Designing a minibinder for a DjlA N-terminal domain-containing protein

The target is a co-chaperone DjlA N-terminal domain-containing protein from Cyclobacteriaceae.

Target sequence: MADKTAYNNLKGLLEGISADGRISSNEFQALKSWCQTHQQLAEEKKVFGLFHKKILKIVSDGKVTSEEIGEMKQILNKYEYYFNLSVDLKADLHFLQGICYGIMADGDINKYELHMLKQWLSDNAPIRTTKPFDEIYGIIESVLEDGKIDDEEYKKLQTYFKEFIKLE

Starting binder sequence: QTVREKFVELMEELYDASQELDERRMRRVRRRARRDFRRRVREAKRAGDEELVRATKMLYSTFLDNFRELMAEVRERLRRARQ

Structure prediction before any mutation:
């Protein structure tokens, strides 16, 4: 699950990068941070490690252009069937559980994890409109809009994430 | 054994062989992969499972891409070791 979460985080990040062919300094730092954050996982899981190495090679060449974004998207496509092979409803809830477990294990909630969670909820529209997922989506939208998580939002998200961890 | 589980098994064997610079073992893993994935495609086609056919073909393509990249790295490292 940690490797699937990391894969979909990167996928969400690349979806958010502007189509105008320019990557912002913040977006480039986010790609570098993704590579650094998942270095230990890349050492523990060989298939993820091969995927991670391909992304790292592109990012560490010092420039990420629209061509390099396309190259990374092609790499994601080659690994999509490995990371997301099972797509039934039960697999979708275990994916969500893995996201929440990763967030809670770190003790930090970062906006890239929230972006991925928001995207997952959007892609699973029947679940998104069902309690408590509708409330979670609203909180995530608010956090991503102002770029900050206050203490009350953080506690609310932790409560919801604990509920999803019980799916184990 | 699911196709995902077989893919992981073959990829890990390929990776391990590449770290040992063992070209012969890497080629044996590729032969096993070709045989196993071809069989799985045939079985999925007979079952009418179009999604499994596509998934199996995509996983095999991903395996072959990694084989080529790792083999190129192994050959370069062996070339440098001879100099």
């Amino acid at each position: 699950m940690a490797d699937k979460t990391a894969y979909n985080n990167l996928k969400g990040l690349l979806e958010g990068i502007s189509a105008d062919g320019r990557i912002s300094s913040n977006e480039f730092q986010a790609l570098k941070s993704w590579c650094q954050t998942h270095q230990q996982l890349a050492e523990e899981k060989k298939v993820f490690g091969l995927f991670h190495k391909k992304i790292l090679k592109i990012v560490s060449d010092g420039k990420v252009t629209s061509e390099e974004i396309g190259e990374m998207k092609q790499i994601l496509n080659k690994y999509e069937y490995y990371f997301n092979l099972s797509v039934d409803l039960k697999a979708d809830l275990h994916f969500l559980q893995g996201i929440c477990y990763g967030i809670m294990a770190d003790g930090d909630i970062n906006k890239y994890e929230l972006h991925m969670l928001k995207q997952w909820l959007s892609d699973n529209a029947p679940i998104r409109t069902t309690k408590p997922f509708d409330e979670i989506y609203g909180i995530i939208e608010s956090v991503l809009e102002d770029g900050k998580i206050d203490d009350e939002e953080y506690k609310k998200l932790q409560t919801y994430f604990k509920e999803f961890i019980k799916l184990e | 054994q699911t196709v995902r589980e077989k893919f992981v098994e073959l990829m890990e064997e390929l990776y391990d062989a590449s770290q040992e610079l063992d070209e012969r073992r890497m080629r044996r893993v590729r032969r096993r992969a070709r045989r196993d994935f071809r069989r799985r495609v045939r079985e999925a086609k007979r079952a009418g499972d179009e999604e499994l056919v596509r998934a199996t073909k995509m996983l095999y393509s991903t395996f072959l891409d990694n084989f080529r990249e790792l083999m190129a790295e192994v050959r370069e490292r062996l070339r440098r070791a001879r100099q």

All structures and binding effects described here are computed, and none has been measured.

1. The first candidate combines Met11Val in binder helix 1 with Arg54Lys in helix 3, and predicted affinity increases. Valine lies against target Val47 as methionine did, while lysine, like the arginine before it, only grazes target Tyr81. A compact, branched side chain may suit the hydrophobic Val47 contact, but the contacts show no clear cause and neither change is tested alone. This candidate becomes the parent.

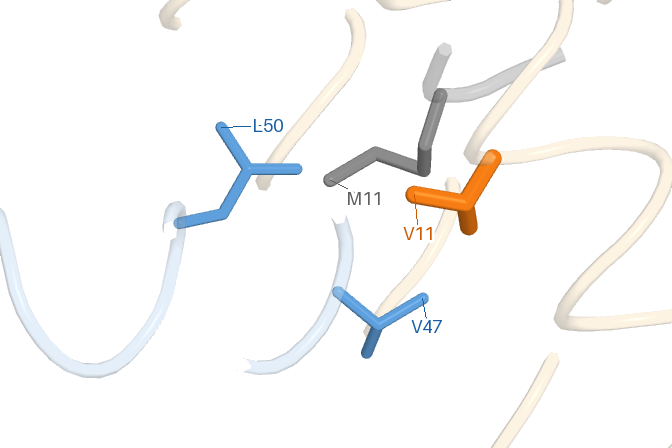
Met11Val is shown with target Val47 and Leu50, with the old side chain gray, the new one orange and target residues blue. Dashes in these pictures mark polar contacts in a single prediction; some don't hold up in repeat predictions, and the text doesn't count them.

2. Glu69Ser and Leu70Asn, neighbors in helix 3, are strongly disfavored by the calculation. In the parent, Glu69 forms a salt bridge with target Lys54 and Leu70 rests on target Leu50. The candidate cannot be placed reliably on the target, plausibly because it gives up a charge pair and a hydrophobic contact at once. The parent stays.

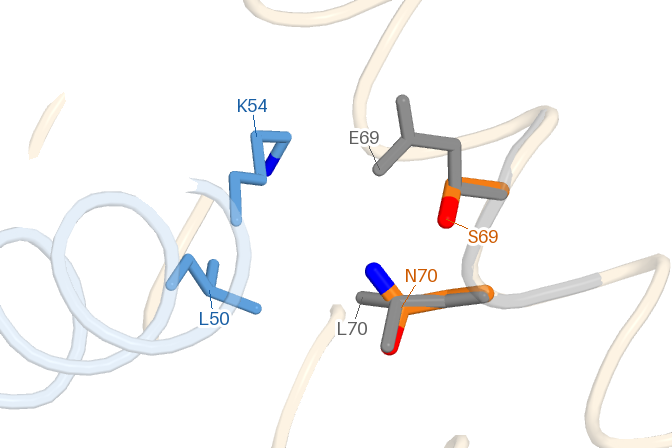
Glu69Ser and Leu70Asn are laid onto the parent's pose beside target Leu50 and Lys54.

3. Thr2Ser, in the binder's N-terminal loop, leaves predicted affinity essentially unchanged. Threonine touches target Asp88, whereas serine, a methyl group smaller, finds no lasting partner. That peripheral contact seems to be worth little, and the change is not kept.

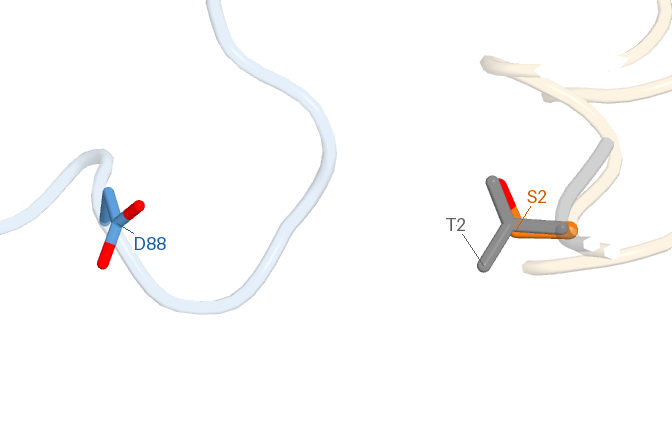
Thr2Ser is shown with target Asp88.

4. With Phe7Met and Glu12Ala, both in helix 1, predicted affinity decreases sharply. Phe7 spans target Val47 and Tyr82, but methionine retains only Tyr82. Glu12 lies along target Lys46, which alanine hardly reaches. Losing the broad aromatic ring could be costly, as could losing an acid beside a lysine, and this pair cannot separate the two. Both are discarded.

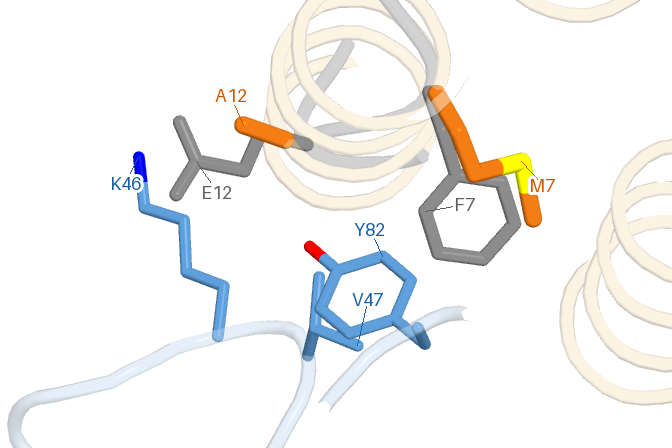
Phe7Met and Glu12Ala are shown with target Lys46, Val47 and Tyr82.

5. The calculation strongly disfavors Glu12Gln in helix 1 together with Leu70Met in helix 3. Methionine preserves the contact with target Leu50. Glutamine, though nearly the size of glutamate, makes only glancing contact with target Lys46, and the salt bridge from binder Asp16 to that lysine also disappears. This suggests that the charge at position 12 helps hold Lys46, although a cost from methionine cannot be excluded. The parent is retained.

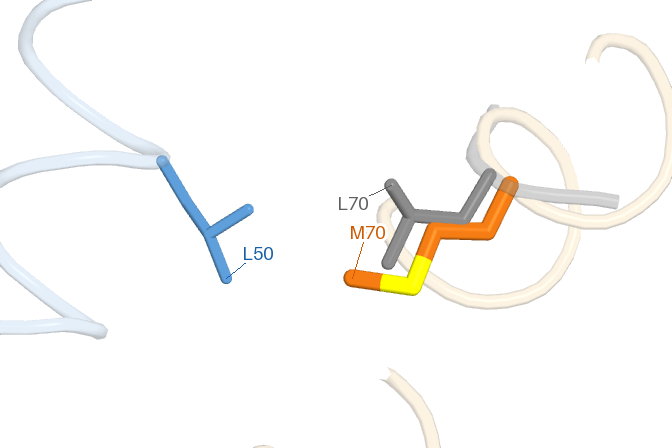
Leu70Met is shown with target Leu50.

6. Ser18Ala in helix 1 makes no appreciable difference to predicted affinity. Neither side chain has a persistent contact with the target, so removing the hydroxyl takes nothing from the interface. Ser18 stays.

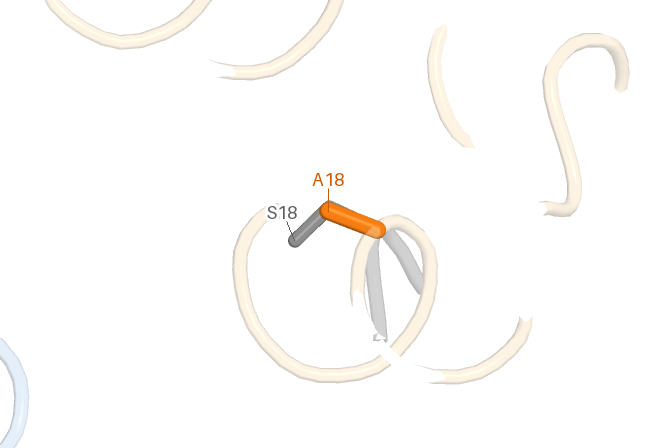
Ser18Ala is shown with no target residue close enough to draw.

7. Glu51Tyr and Thr62Asp, both in helix 3, together leave predicted affinity about where it was. Glu51 only brushes target Tyr81 and Val87, while tyrosine packs against target Leu85, Leu89, Pro126 and Ile127 and hydrogen bonds to the backbone of target Ser86. Binder Ala55 also picks up Leu85. Meanwhile, Thr62's hydrogen bond to the backbone of target Lys78 and its packing on Lys78 and Tyr79 are lost, with aspartate just skimming those residues and Tyr82. A gain at one site may be canceling a loss at the other. The pair is not adopted.

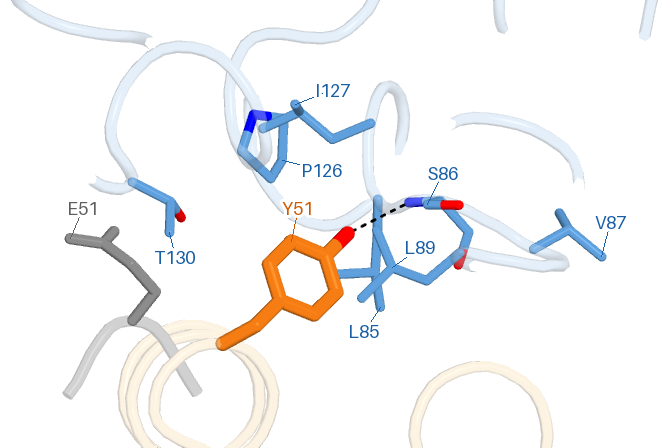
Glu51Tyr is shown with target Leu85, Ser86, Val87, Leu89, Pro126, Ile127 and Thr130.

8. Leu59Ile with Thr62Gln, in the middle of helix 3, brings a large decrease in predicted affinity. The parent's Leu59 sits against target Tyr81 and Tyr82, and Thr62 engages target Lys78 and Tyr79. No dependable model of the complex emerges for the candidate, so its contacts are unknown. Branching nearer the backbone at 59, or a longer side chain at 62, may fit poorly against these rings. Neither is kept.

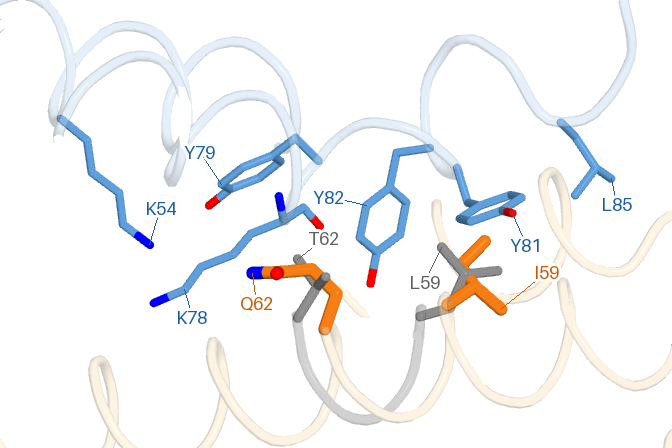
Leu59Ile and Thr62Gln are shown with target Lys54, Lys78, Tyr79, Tyr81, Tyr82 and Leu85.

9. Asp16Glu in helix 1 is disfavored by the calculation. Aspartate makes a salt bridge with target Lys46, but glutamate holds no steady contact despite carrying the same charge. The extra methylene presumably puts the carboxylate out of position, so reach appears to matter along with charge. The parent keeps Asp16.

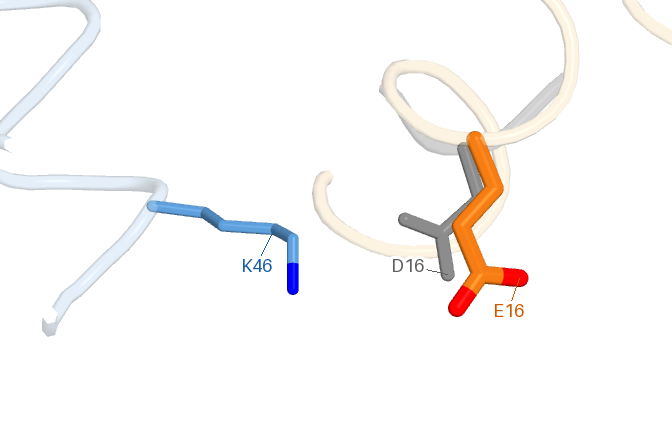
Asp16Glu is shown with target Lys46.

10. Predicted affinity decreases with Arg4Tyr, near the start of helix 1. Arginine packs against target Tyr82 and Leu85 and donates a hydrogen bond to the Tyr82 backbone. Tyrosine keeps only Leu85. A rigid ring apparently cannot follow the path by which the long, flexible arginine reaches both residues, and the change is dropped.

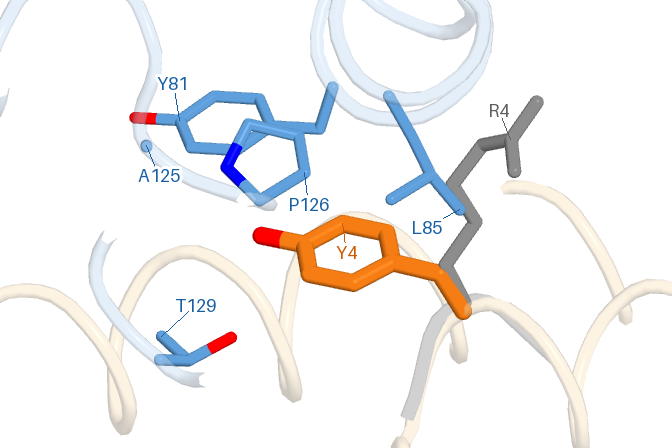
Arg4Tyr is shown with the parent laid onto the new pose, near target Tyr81, Leu85, Ala125, Pro126 and Thr129.

11. Arg4Phe and Val8Leu, a turn apart in helix 1, also decrease predicted affinity. Phenylalanine meets target Tyr81 and Leu85 but, like tyrosine, gives up both the packing and the hydrogen bond with target Tyr82. Val8 touches target Val47 and Tyr82, and leucine retains only the latter. The result is consistent with a preference for arginine over a ring at position 4, though leucine may share the cost. The parent is unchanged.

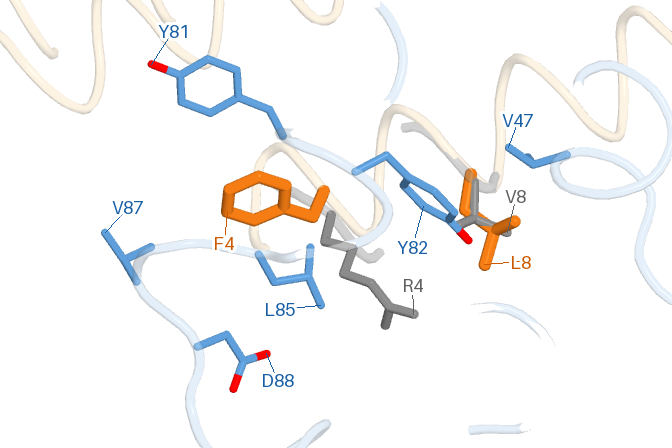
Arg4Phe and Val8Leu are shown with target Val47, Tyr81, Tyr82, Leu85, Val87 and Asp88.

12. Glu12Arg in helix 1 and Glu51Gln in helix 3 are heavily disfavored by the calculation. The candidate has no well-defined position on the target. Since Glu51 has only marginal contacts with target Tyr81 and Val87, the likelier cause is position 12, where a positive charge replaces the acid beside target Lys46. That remains an inference, and both changes are set aside.

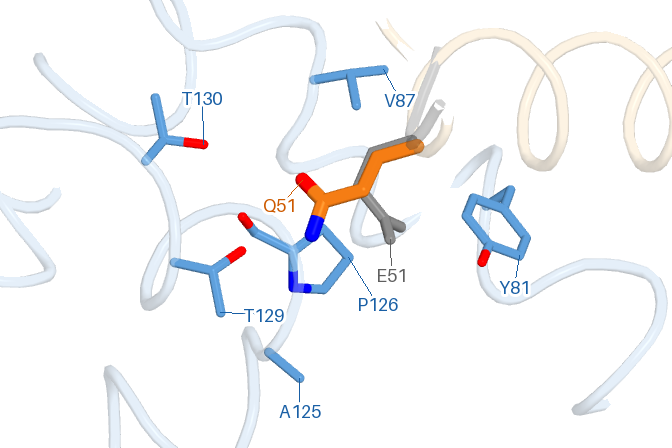
Glu51Gln is laid onto the parent's pose near target Tyr81, Val87, Ala125, Pro126, Thr129 and Thr130.

13. Glu51Tyr on its own increases predicted affinity. Where glutamate scarcely met the target, the ring now packs against target Tyr81 and Leu85, giving this end of helix 3 a broad surface suited to aromatic and aliphatic partners. The result suggests that Thr62Asp offset a benefit in candidate 7, although the tyrosine's contacts differ between the two models. This candidate is the new parent.

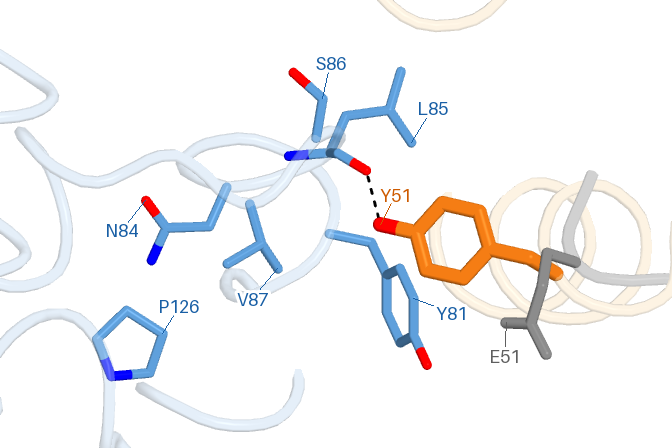
Glu51Tyr is shown with target Tyr81, Asn84, Leu85, Ser86, Val87 and Pro126.

14. Pairing Glu12Arg in helix 1 with Ala55Val in helix 3 produces a steep decrease in predicted affinity. In the parent, Glu12 lies against target Lys46 and Ala55 against target Tyr81, but the candidate yields no trustworthy binding geometry. Arginine may repel the lysine, and valine may crowd the ring. Every replacement of Glu12 so far accompanies a large predicted loss, which implicates that position even though it is never changed alone. The parent stands.

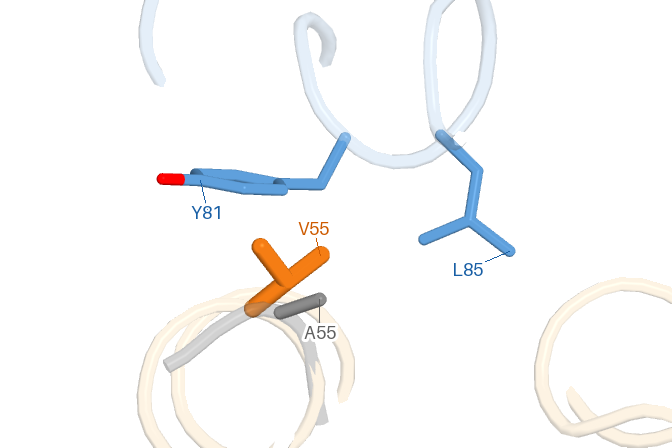
Ala55Val is laid onto the parent's pose beside target Tyr81 and Leu85.

15. Val41Leu, in helix 2, is favored by the calculation. Neither residue makes steady contact with the target, yet the interface shifts. Target Tyr82 gains packing from binder Val11 and Thr62 and a hydrogen bond with the backbone of binder Leu59, while losing its contact with binder Val8 and its hydrogen bond with binder Arg4. Binder Phe7 also leaves target Val47. The larger leucine may adjust how the binder's helices sit together, but the contacts do not establish why this helps. The change is carried into the parent.

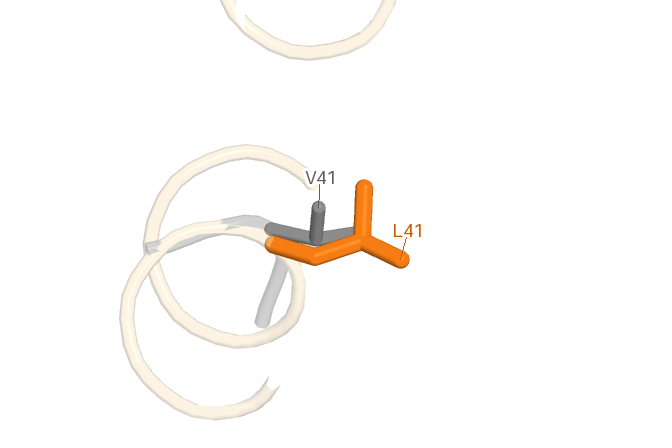
Val41Leu is shown with the parent laid onto the new pose and no target residue close enough to draw.

16. With Leu59Phe in helix 3, predicted affinity decreases. Phenylalanine keeps target Tyr81 and Tyr82 and adds Leu85, but the backbone hydrogen bond to Tyr82 is lost. Binder Arg4 and Val8 recover their earlier interactions with Tyr82, while binder Val11, Lys54 and Thr62 lose packing on target Tyr82, Tyr81 and Lys78, respectively. The bulkier ring seems to unsettle the surrounding fit, so Leu59 stays.

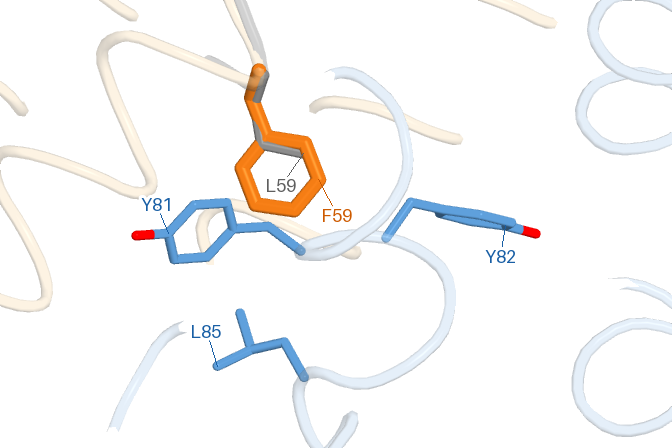
Leu59Phe is shown with the parent laid onto the new pose, beside target Tyr81, Tyr82 and Leu85.

The best design is candidate 15, which carries Met11Val, Val41Leu, Glu51Tyr and Arg54Lys. Its predicted affinity is far higher than that of the starting binder, and its interface is modeled with confidence.

Final binder sequence: QTVREKFVELVEELYDASQELDERRMRRVRRRARRDFRRRLREAKRAGDEYLVKATKMLYSTFLDNFRELMAEVRERLRRARQ

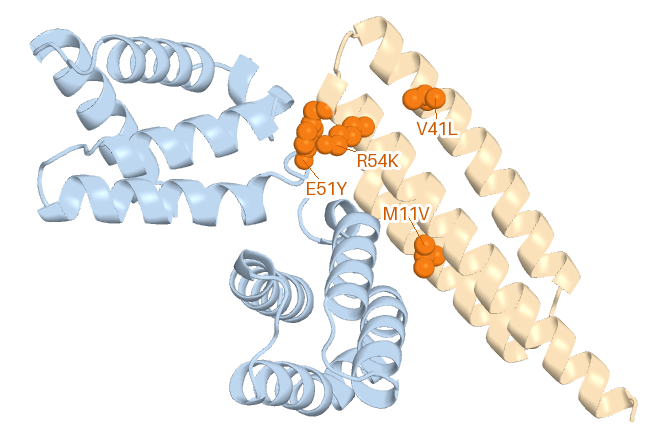
The final complex shows the target in pale blue, the binder in pale orange and the side chains that differ from the start as orange spheres.

Against this target, the predictions favor closely fitted packing from helices 1 and 3, bordered by acids that meet the target's lysines. Target Tyr81 and Tyr82 are covered by binder Arg4, Phe7, Val11, Ala55, Met58 and Leu59, with Val11 also reaching target Val47 and binder Leu70 resting on target Leu50. A small polar residue suits binder position 62, where threonine packs against target Tyr79 and hydrogen bonds to the Lys78 backbone. An aromatic is favored at binder position 51, where tyrosine finally contacts target Tyr81 and Leu85 and hydrogen bonds to Ser86. Away from the interface, leucine is preferred to valine at binder position 41.

Among the charged contacts, target Lys46 is best served by binder Glu12 and the short Asp16. Binder Asp65, Glu69 and Glu73 pair with target Lys78, Lys54 and Lys53, respectively, though none of these bridges is tested alone. On the binder, the calculations argue against a ring at position 4 or 59 and a longer acid at 16. With less certainty, because the changes come in pairs, they also argue against neutralizing or reversing the charge at 12, replacing Thr62, and stripping the acid and hydrophobic side chain from 69 and 70.